Nanobody variants against a toxin from Gammaproteobacteria

The starting design was a 126-residue nanobody (VHH) that sat against a largely helical face of its target, a toxin from Gammaproteobacteria, and touched it with all three CDR loops. All structures and binding effects described here came from computer prediction, not from experiment.

Target sequence: MSNYRLSPLAEEDLFKIISTTIESWGSAQAKVYAQTIDSALLKLAQYPDFGRERSDVYNGARSFPVEKHIVFYQVSDNGIDVARILHQRMDLSKHF

Starting design: QVQLVESGGALVQPGGSLRLSCAASGFDFIPLAMRWYRQAPGKEREWVAAIITVIGSKTYEDSVKGRFTISRDDARNTVYLQMNSLKPEDTAVYYCAAVVATKNPRTGRTAIYDHWGQGTQVTVSS

Structure prediction before any mutation:
Amino acid sequence: MSNYRLSPLAEEDLFKIISTTIESWGSAQAKVYAQTIDSALLKLAQYPDFGRERSDVYNGARSFPVEKHIVFYQVSDNGIDVARILHQRMDLSKHF
Amino acid sequence: QVQLVESGGALVQPGGSLRLSCAASGFDFIPLAMRWYRQAPGKEREWVAAIITVIGSKTYEDSVKGRFTISRDDARNTVYLQMNSLKPEDTAVYYCAAVVATKNPRTGRTAIYDHWGQGTQVTVSS
Repeated sequence: MSNYRLSPLAEEDLFKIISTTIESWGSAQAKVYAQTIDSALLKLAQYPDFGRERSDVYNGARSFPVEKHIVFYQVSDNGIDVARILHQRMDLSKHF
Repeated sequence: QVQLVESGGALVQPGGSLRLSCAASGFDFIPLAMRWYRQAPGKEREWVAAIITVIGSKTYEDSVKGRFTISRDDARNTVYLQMNSLKPEDTAVYYCAAVVATKNPRTGRTAIYDHWGQGTQVTVSS
């Protein structure tokens, strides 16, 4: 079945997103935002070609926007491998 | 204050099954993740399984894939490790850990901390 896998760095990205959302908007909003990200990742796992090709970032990379963040991933045999989940304003050269 | 209590460790024969439980309490926010580790005699503690609790994503160390299943009961704030097809090399003290977001009262910032239980002994032997 199609699913997503988070790299260690993507997991850290997600935890930081949740933590900063708690800090800014509280626990209820953080849960909603995390679930929004999860739903987007599950959809990308089912339809891996939804994201835009981003070979400019690394070979095989794709990106997909989710709210204030961009998911960077590659297609795998069973779905997607998530490389990073970065804020839309982040400088990509510092993170890849 | 955050508390984690593991239970369910026992002596079992090779090929047997056990279910470990980790009861968790004392959170400001539901844990970001719950993880199982194990430490065999004379070895370093190693990661076994994890669940990102808010979204339900599960991961496993390669040697336990297909044999162990992590799950969570939100109503009881409890995480389980179902261990099937147990082998002598699974013998260890099993620890539950939680990744918790906690607001620092001095700075107002939210920080991420690891919390650990005391462990439960699993022994797989004839």

Residues are numbered sequentially along each chain, not by an antibody scheme. At the centre of the starting interface, binder residues Leu32, Ala33, Ile52, Val99 and Ile112 surrounded the target's Phe15, while binder Arg35 formed a salt bridge with target Glu11. In CDR2, Val54 lay against target Lys31 and Ala34, and Ile55 against Ala34 and Asp38. Phe29 in CDR1 rested on target Ile22 and Ser27, and Thr110 in CDR3 met target Glu23. Each round mutated the incumbent, meaning the best binder design up to that point.

1. Asparagine in place of Gly108 left the modelled interface about as good as before, and the starting design remained the incumbent. This CDR3 position only grazed target Glu23 with either residue, so the added amide apparently found little to engage.

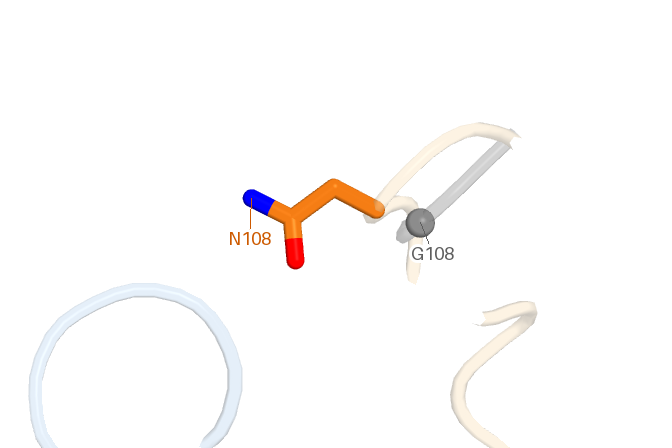
Asparagine in place of Gly108, with the old residue gray and the new one orange; target residues are blue in the close-ups, but none is near enough to be drawn here. The close-ups each come from a single predicted structure, whose polar contacts are dashed; the description keeps to bonds found in a majority of the models.

2. Glutamine in place of Ser57, with tryptophan in place of Thr110, was computed to be neutral, and neither was kept. Ser57 had hardly reached target Tyr4, whereas Gln57 lay against it and hydrogen-bonded to its backbone. Trp110 covered target Ile22 as well as Glu23. Among other shifts, binder Phe29 lost target Ile22 and binder Ile52 lost target Phe15, which may have offset the gains.

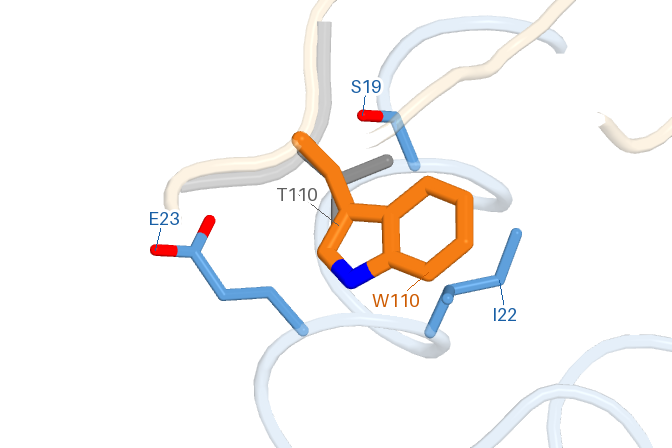
Tryptophan in place of Thr110, with target Ser19, Ile22 and Glu23.

3. With tryptophan in place of Ala33 and tyrosine in place of Val54, the modelled interface deteriorated sharply, and the pair was dropped. Ala33 had sat against target Phe15, and Val54 against Lys31 and Ala34, but the variant could not be placed reliably. Aromatic rings probably needed more room than the target's helices left, although either mutation could have been responsible.

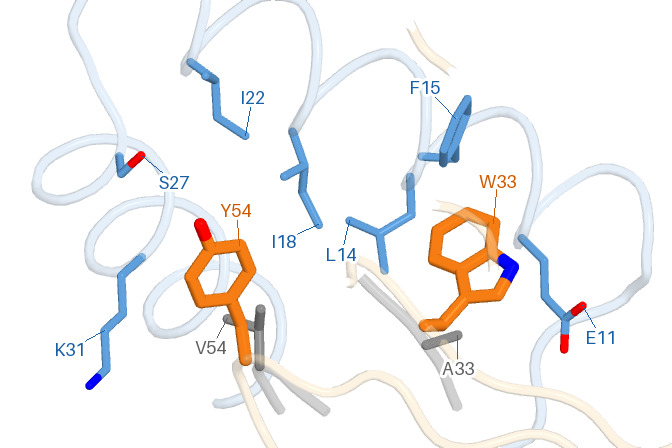
Tyrosine in place of Val54 and tryptophan in place of Ala33, with target residues including Phe15, Ile18 and Lys31.

4. Tryptophan in place of Ile55 was computed to be strongly unfavorable and was not retained. Isoleucine had fitted against target Ala34 and Asp38; with tryptophan, no dependable binding arrangement emerged. As this was the only mutation, the likely reading was that the site accommodated a branched aliphatic side chain but not a broad, rigid indole.

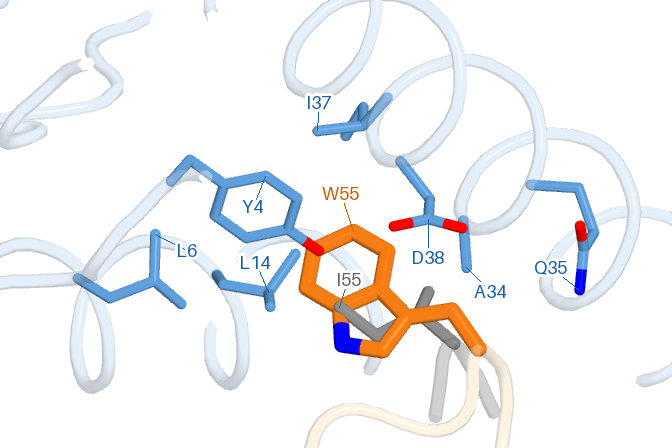
Tryptophan in place of Ile55, with target residues including Tyr4, Ala34, Gln35 and Asp38.

5. Histidine in place of Phe29 improved the modelled interface, and this variant became the incumbent. Phenylalanine had rested on target Ile22 and Ser27, while histidine only brushed Ile22, so the local contacts did not explain the gain. Elsewhere, binder Lys103 formed a salt bridge with target Glu23, and binder Val54 and Ile55 reached target Ile18 and Gln35 respectively, though some other packing was lost. A small resettling of the whole nanobody may have supplied the benefit.

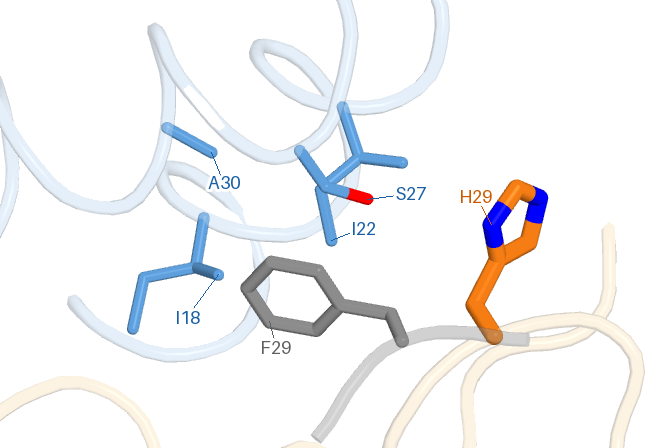
Histidine in place of Phe29, with target Ile18, Ile22, Ser27 and Ala30.

6. Isoleucine in place of His29 made the modelled interface deteriorate severely, so histidine stayed. The light touch on target Ile22 gave way to no lasting contact, a small loss for so large an effect. One possibility was that a flat ring, whether histidine or phenylalanine, supported the shape of CDR1 better than a β-branched side chain.

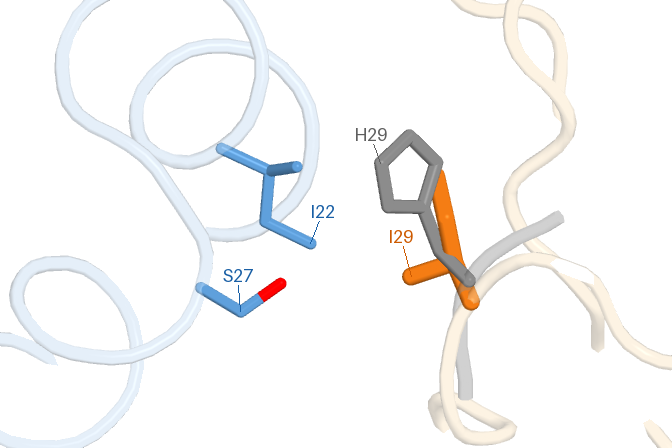
Isoleucine in place of His29, with target Ile22 and Ser27.

7. Phenylalanine in place of Leu32 and threonine in place of Ser57 were together computed to be highly unfavorable, and the incumbent stood. Leu32 had nestled against target Phe15 and Ile18, while Ser57 merely skimmed Tyr4. The variant had no trustworthy position on the target. Crowding at the central Leu32 site seemed the likelier cause, but the two mutations were not separated.

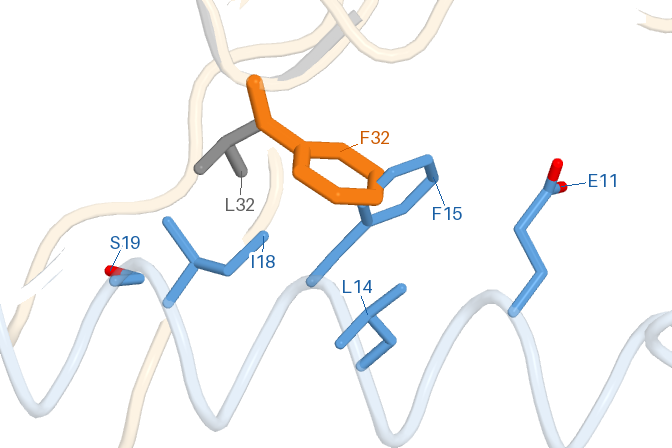
Phenylalanine in place of Leu32, laid onto the earlier design's pose, with target residues including Leu14, Phe15 and Ile18.

8. With threonine in place of Ala101 and tyrosine in place of Lys103, the modelled interface deteriorated greatly, and both were discarded. Position 101 stayed in marginal contact with target Ser19. Lys103 had lain along target Glu23 and paired with its charge, whereas the neutral tyrosine scarcely reached it. Losing that pairing may have mattered, though an effect of the polar threonine could not be excluded.

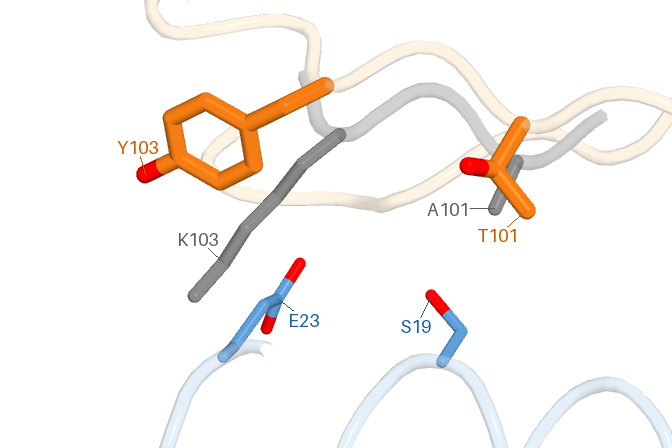
Tyrosine in place of Lys103 and threonine in place of Ala101, with target Ser19 and Glu23.

9. Lysine in place of Ser57, with valine in place of Ala101, was computed to be favorable, and both passed into the new incumbent. The long lysine reached a target strand that serine had hardly touched, lying against Tyr4 and hydrogen-bonding to its backbone and to Asn3. Valine turned a marginal contact into packing against target Ser19 and Ile22. Binder Thr110 also gained hydrogen bonds to target Ser19 and Glu23, while the salt bridge from binder Lys103 disappeared. Closer contact on both flanks of the site plausibly explained the gain, but neither mutation could be credited alone.

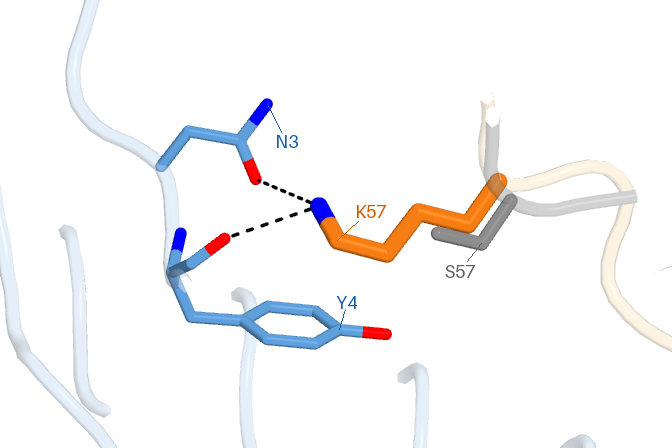
Lysine in place of Ser57, with target Asn3 and Tyr4.

10. Arginine in place of Leu32 and tryptophan in place of Ile55 caused the modelled interface to deteriorate steeply, and neither was carried forward. Leucine had covered target Phe15 and Ile18, and isoleucine Ala34, Gln35 and Asp38; the variant could not be positioned with any certainty. Burying a charge against hydrophobic residues is usually costly, but Trp55 had been damaging alone in round 4, so arginine's share remained unknown.

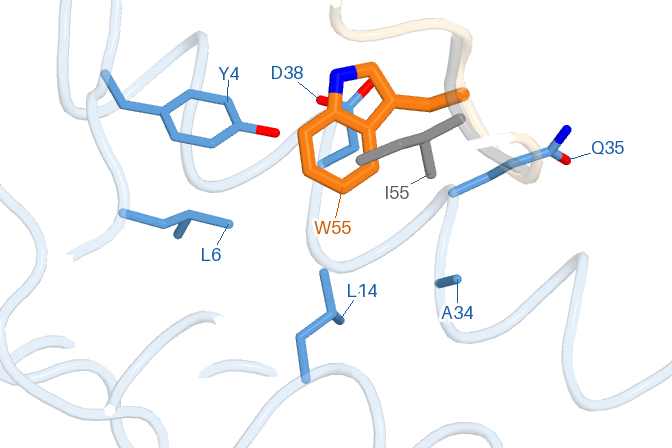
Tryptophan in place of Ile55, superimposed on the earlier design's pose, with target residues including Ala34, Gln35 and Asp38.

11. Valine in place of Leu32, combined with phenylalanine in place of Lys57, was computed to be unfavorable, leaving the incumbent unchanged. The shorter valine still met target Phe15 and Ile18. Phenylalanine kept the packing against target Tyr4, but the hydrogen bonds to Asn3 and the Tyr4 backbone vanished, as did those from binder Thr110 to target Ser19 and Glu23. New packing elsewhere apparently did not make up for these polar losses.

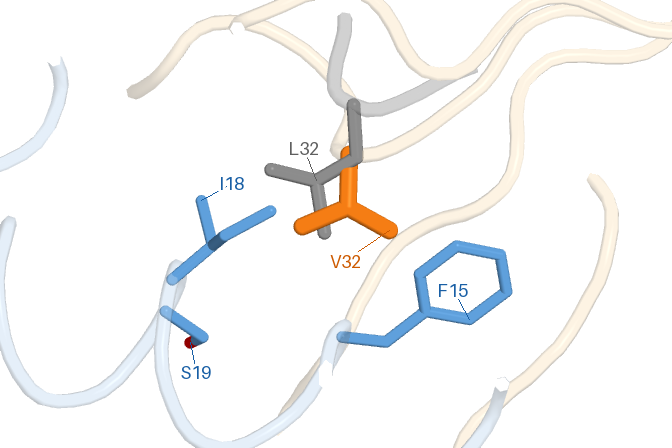
Valine in place of Leu32, with target Phe15, Ile18 and Ser19.

12. With phenylalanine in place of His29 and isoleucine in place of Val99, the modelled interface improved, giving a new incumbent. His29 had by then acquired a hydrogen bond to target Ser27, whereas the restored phenylalanine made no persistent contact. Ile99 lay against target Phe15 as valine had, and binder Ile30 and Val54 gained packing against target Ile22 and Lys31 respectively. Isoleucine's extra carbon may have filled the space beside Phe15 better. Because the mutations came together, the round did not show that the earlier preference for histidine had reversed.

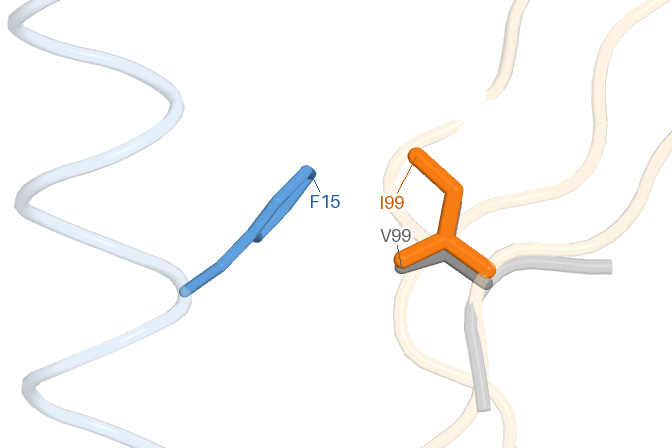
Isoleucine in place of Val99, with target Phe15.

13. Serine in place of Gly108 made no appreciable difference to the modelled interface, and glycine was retained. Serine likewise stayed at the fringe of target Glu23. The neighboring binder residue Arg109 lost its packing against that glutamate, seemingly at little cost.

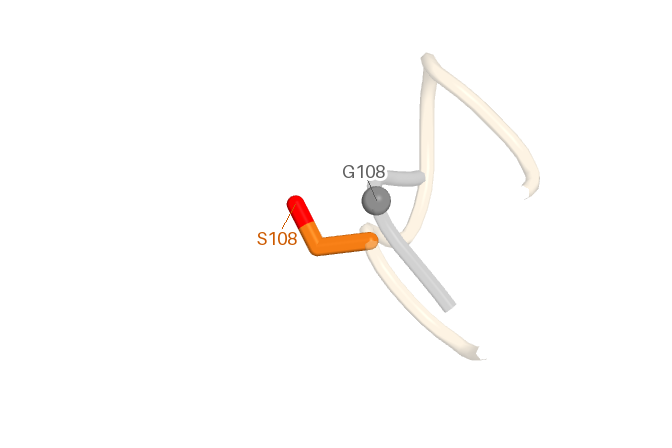
Serine in place of Gly108, with no target residue near enough to be drawn.

14. Alanine in place of Gly108 was computed to be neutral and was not adopted. The faint contact with target Glu23 persisted and nothing shifted elsewhere, suggesting that the loop had room for a methyl group but no use for it.

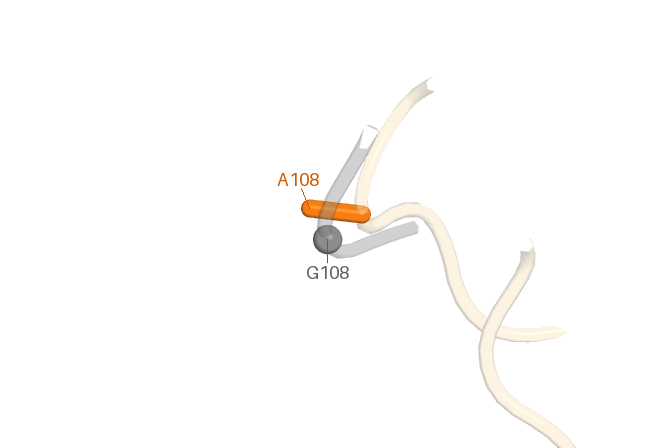
Alanine in place of Gly108, with no target residue within drawing range.

15. With methionine in place of Ile30 and asparagine in place of Gly108, the modelled interface held roughly level, and the incumbent stayed. Methionine gave up isoleucine's packing against target Ile22, which binder Phe29 took over. Asn108 hydrogen-bonded to the backbone of target Glu23, while binder Val101 and Arg109 lost their packing against target Ser19 and Glu23 respectively. The gains and losses appeared to cancel.

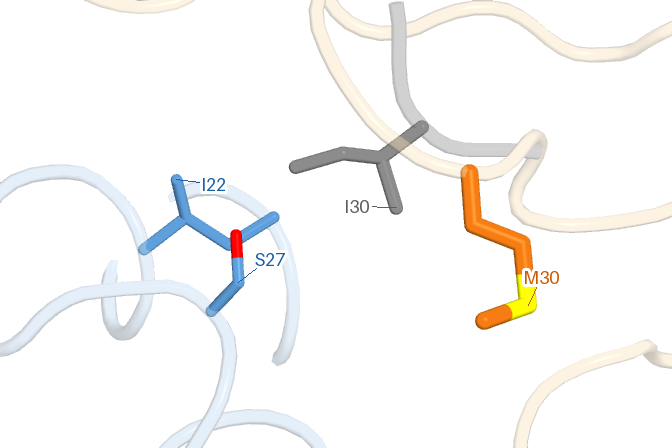
Methionine in place of Ile30, with target Ile22 and Ser27.

16. Tyrosine in place of both Arg109 and Thr110 was computed to be very unfavorable, and the pair was rejected. Arg109 had leaned on target Glu23. Thr110 had lain against target Ile22 and Glu23, hydrogen-bonding to Ser19 and, through its own backbone, to Glu23. The variant yielded no reliable complex. Disruption of this network was a plausible cause, but bulk at position 110 was not a sufficient explanation, since tryptophan had been tolerated there in round 2, before those bonds formed.

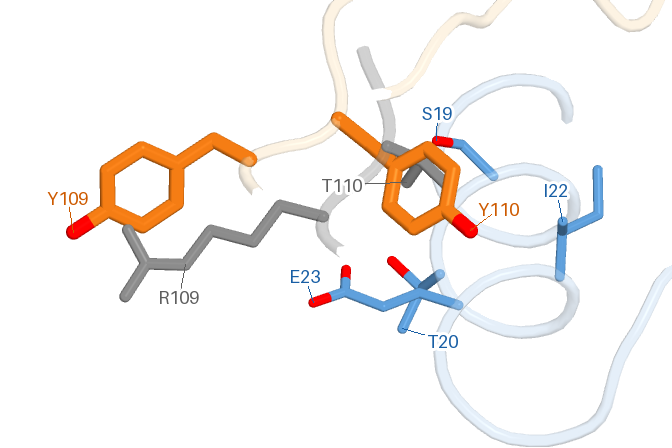
Tyrosines in place of Arg109 and Thr110, with target Ser19, Thr20, Ile22 and Glu23.

The best design overall was the incumbent from round 12. Its interface was predicted with confidence and computed to be far more favorable than the starting one. It carried lysine in place of Ser57, isoleucine in place of Val99 and valine in place of Ala101, with position 29 back at phenylalanine.

Final design: QVQLVESGGALVQPGGSLRLSCAASGFDFIPLAMRWYRQAPGKEREWVAAIITVIGKKTYEDSVKGRFTISRDDARNTVYLQMNSLKPEDTAVYYCAAIVVTKNPRTGRTAIYDHWGQGTQVTVSS

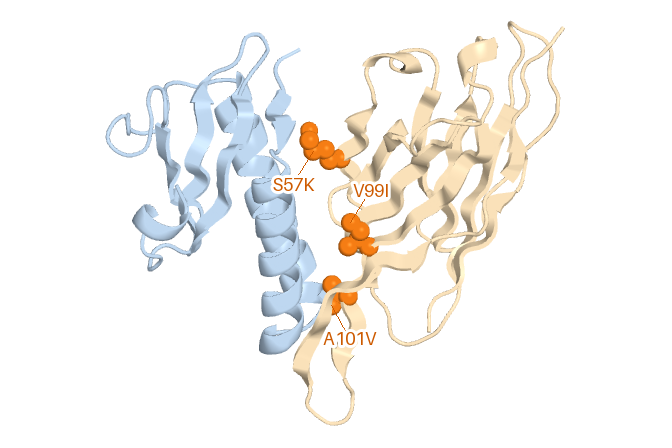
The whole final complex, with the target pale blue, the binder pale orange and the side chains that differ from the start as orange spheres.

Against this target, the predictions favored a compact aliphatic core around target Phe15, built from binder Leu32, Ala33, Ile52, Ile99 and Ile112, with the binder's positive Arg35 paired to target Glu11. In CDR2, they favored medium-sized branched residues at 54 and 55 against the helix bearing target Lys31 to Asp38, and a long hydrogen-bond donor at 57, where lysine reached both target Asn3 and Tyr4. In CDR3, the preferred combination set valine at 101 and a hydrogen-bonding threonine at 110 against the patch formed by target Ser19, Ile22 and Glu23. Binder position 29 fared better with histidine or phenylalanine than with isoleucine, while position 108 was indifferent to the small residues tried.

The predictions argued most directly against tryptophan at binder position 55 and isoleucine at 29. On the less certain evidence of paired mutations, they also disfavored replacing Leu32, putting large aromatics at 33 and 54, and trading polar contacts at 57, 103 or the 109–110 segment for aromatic rings.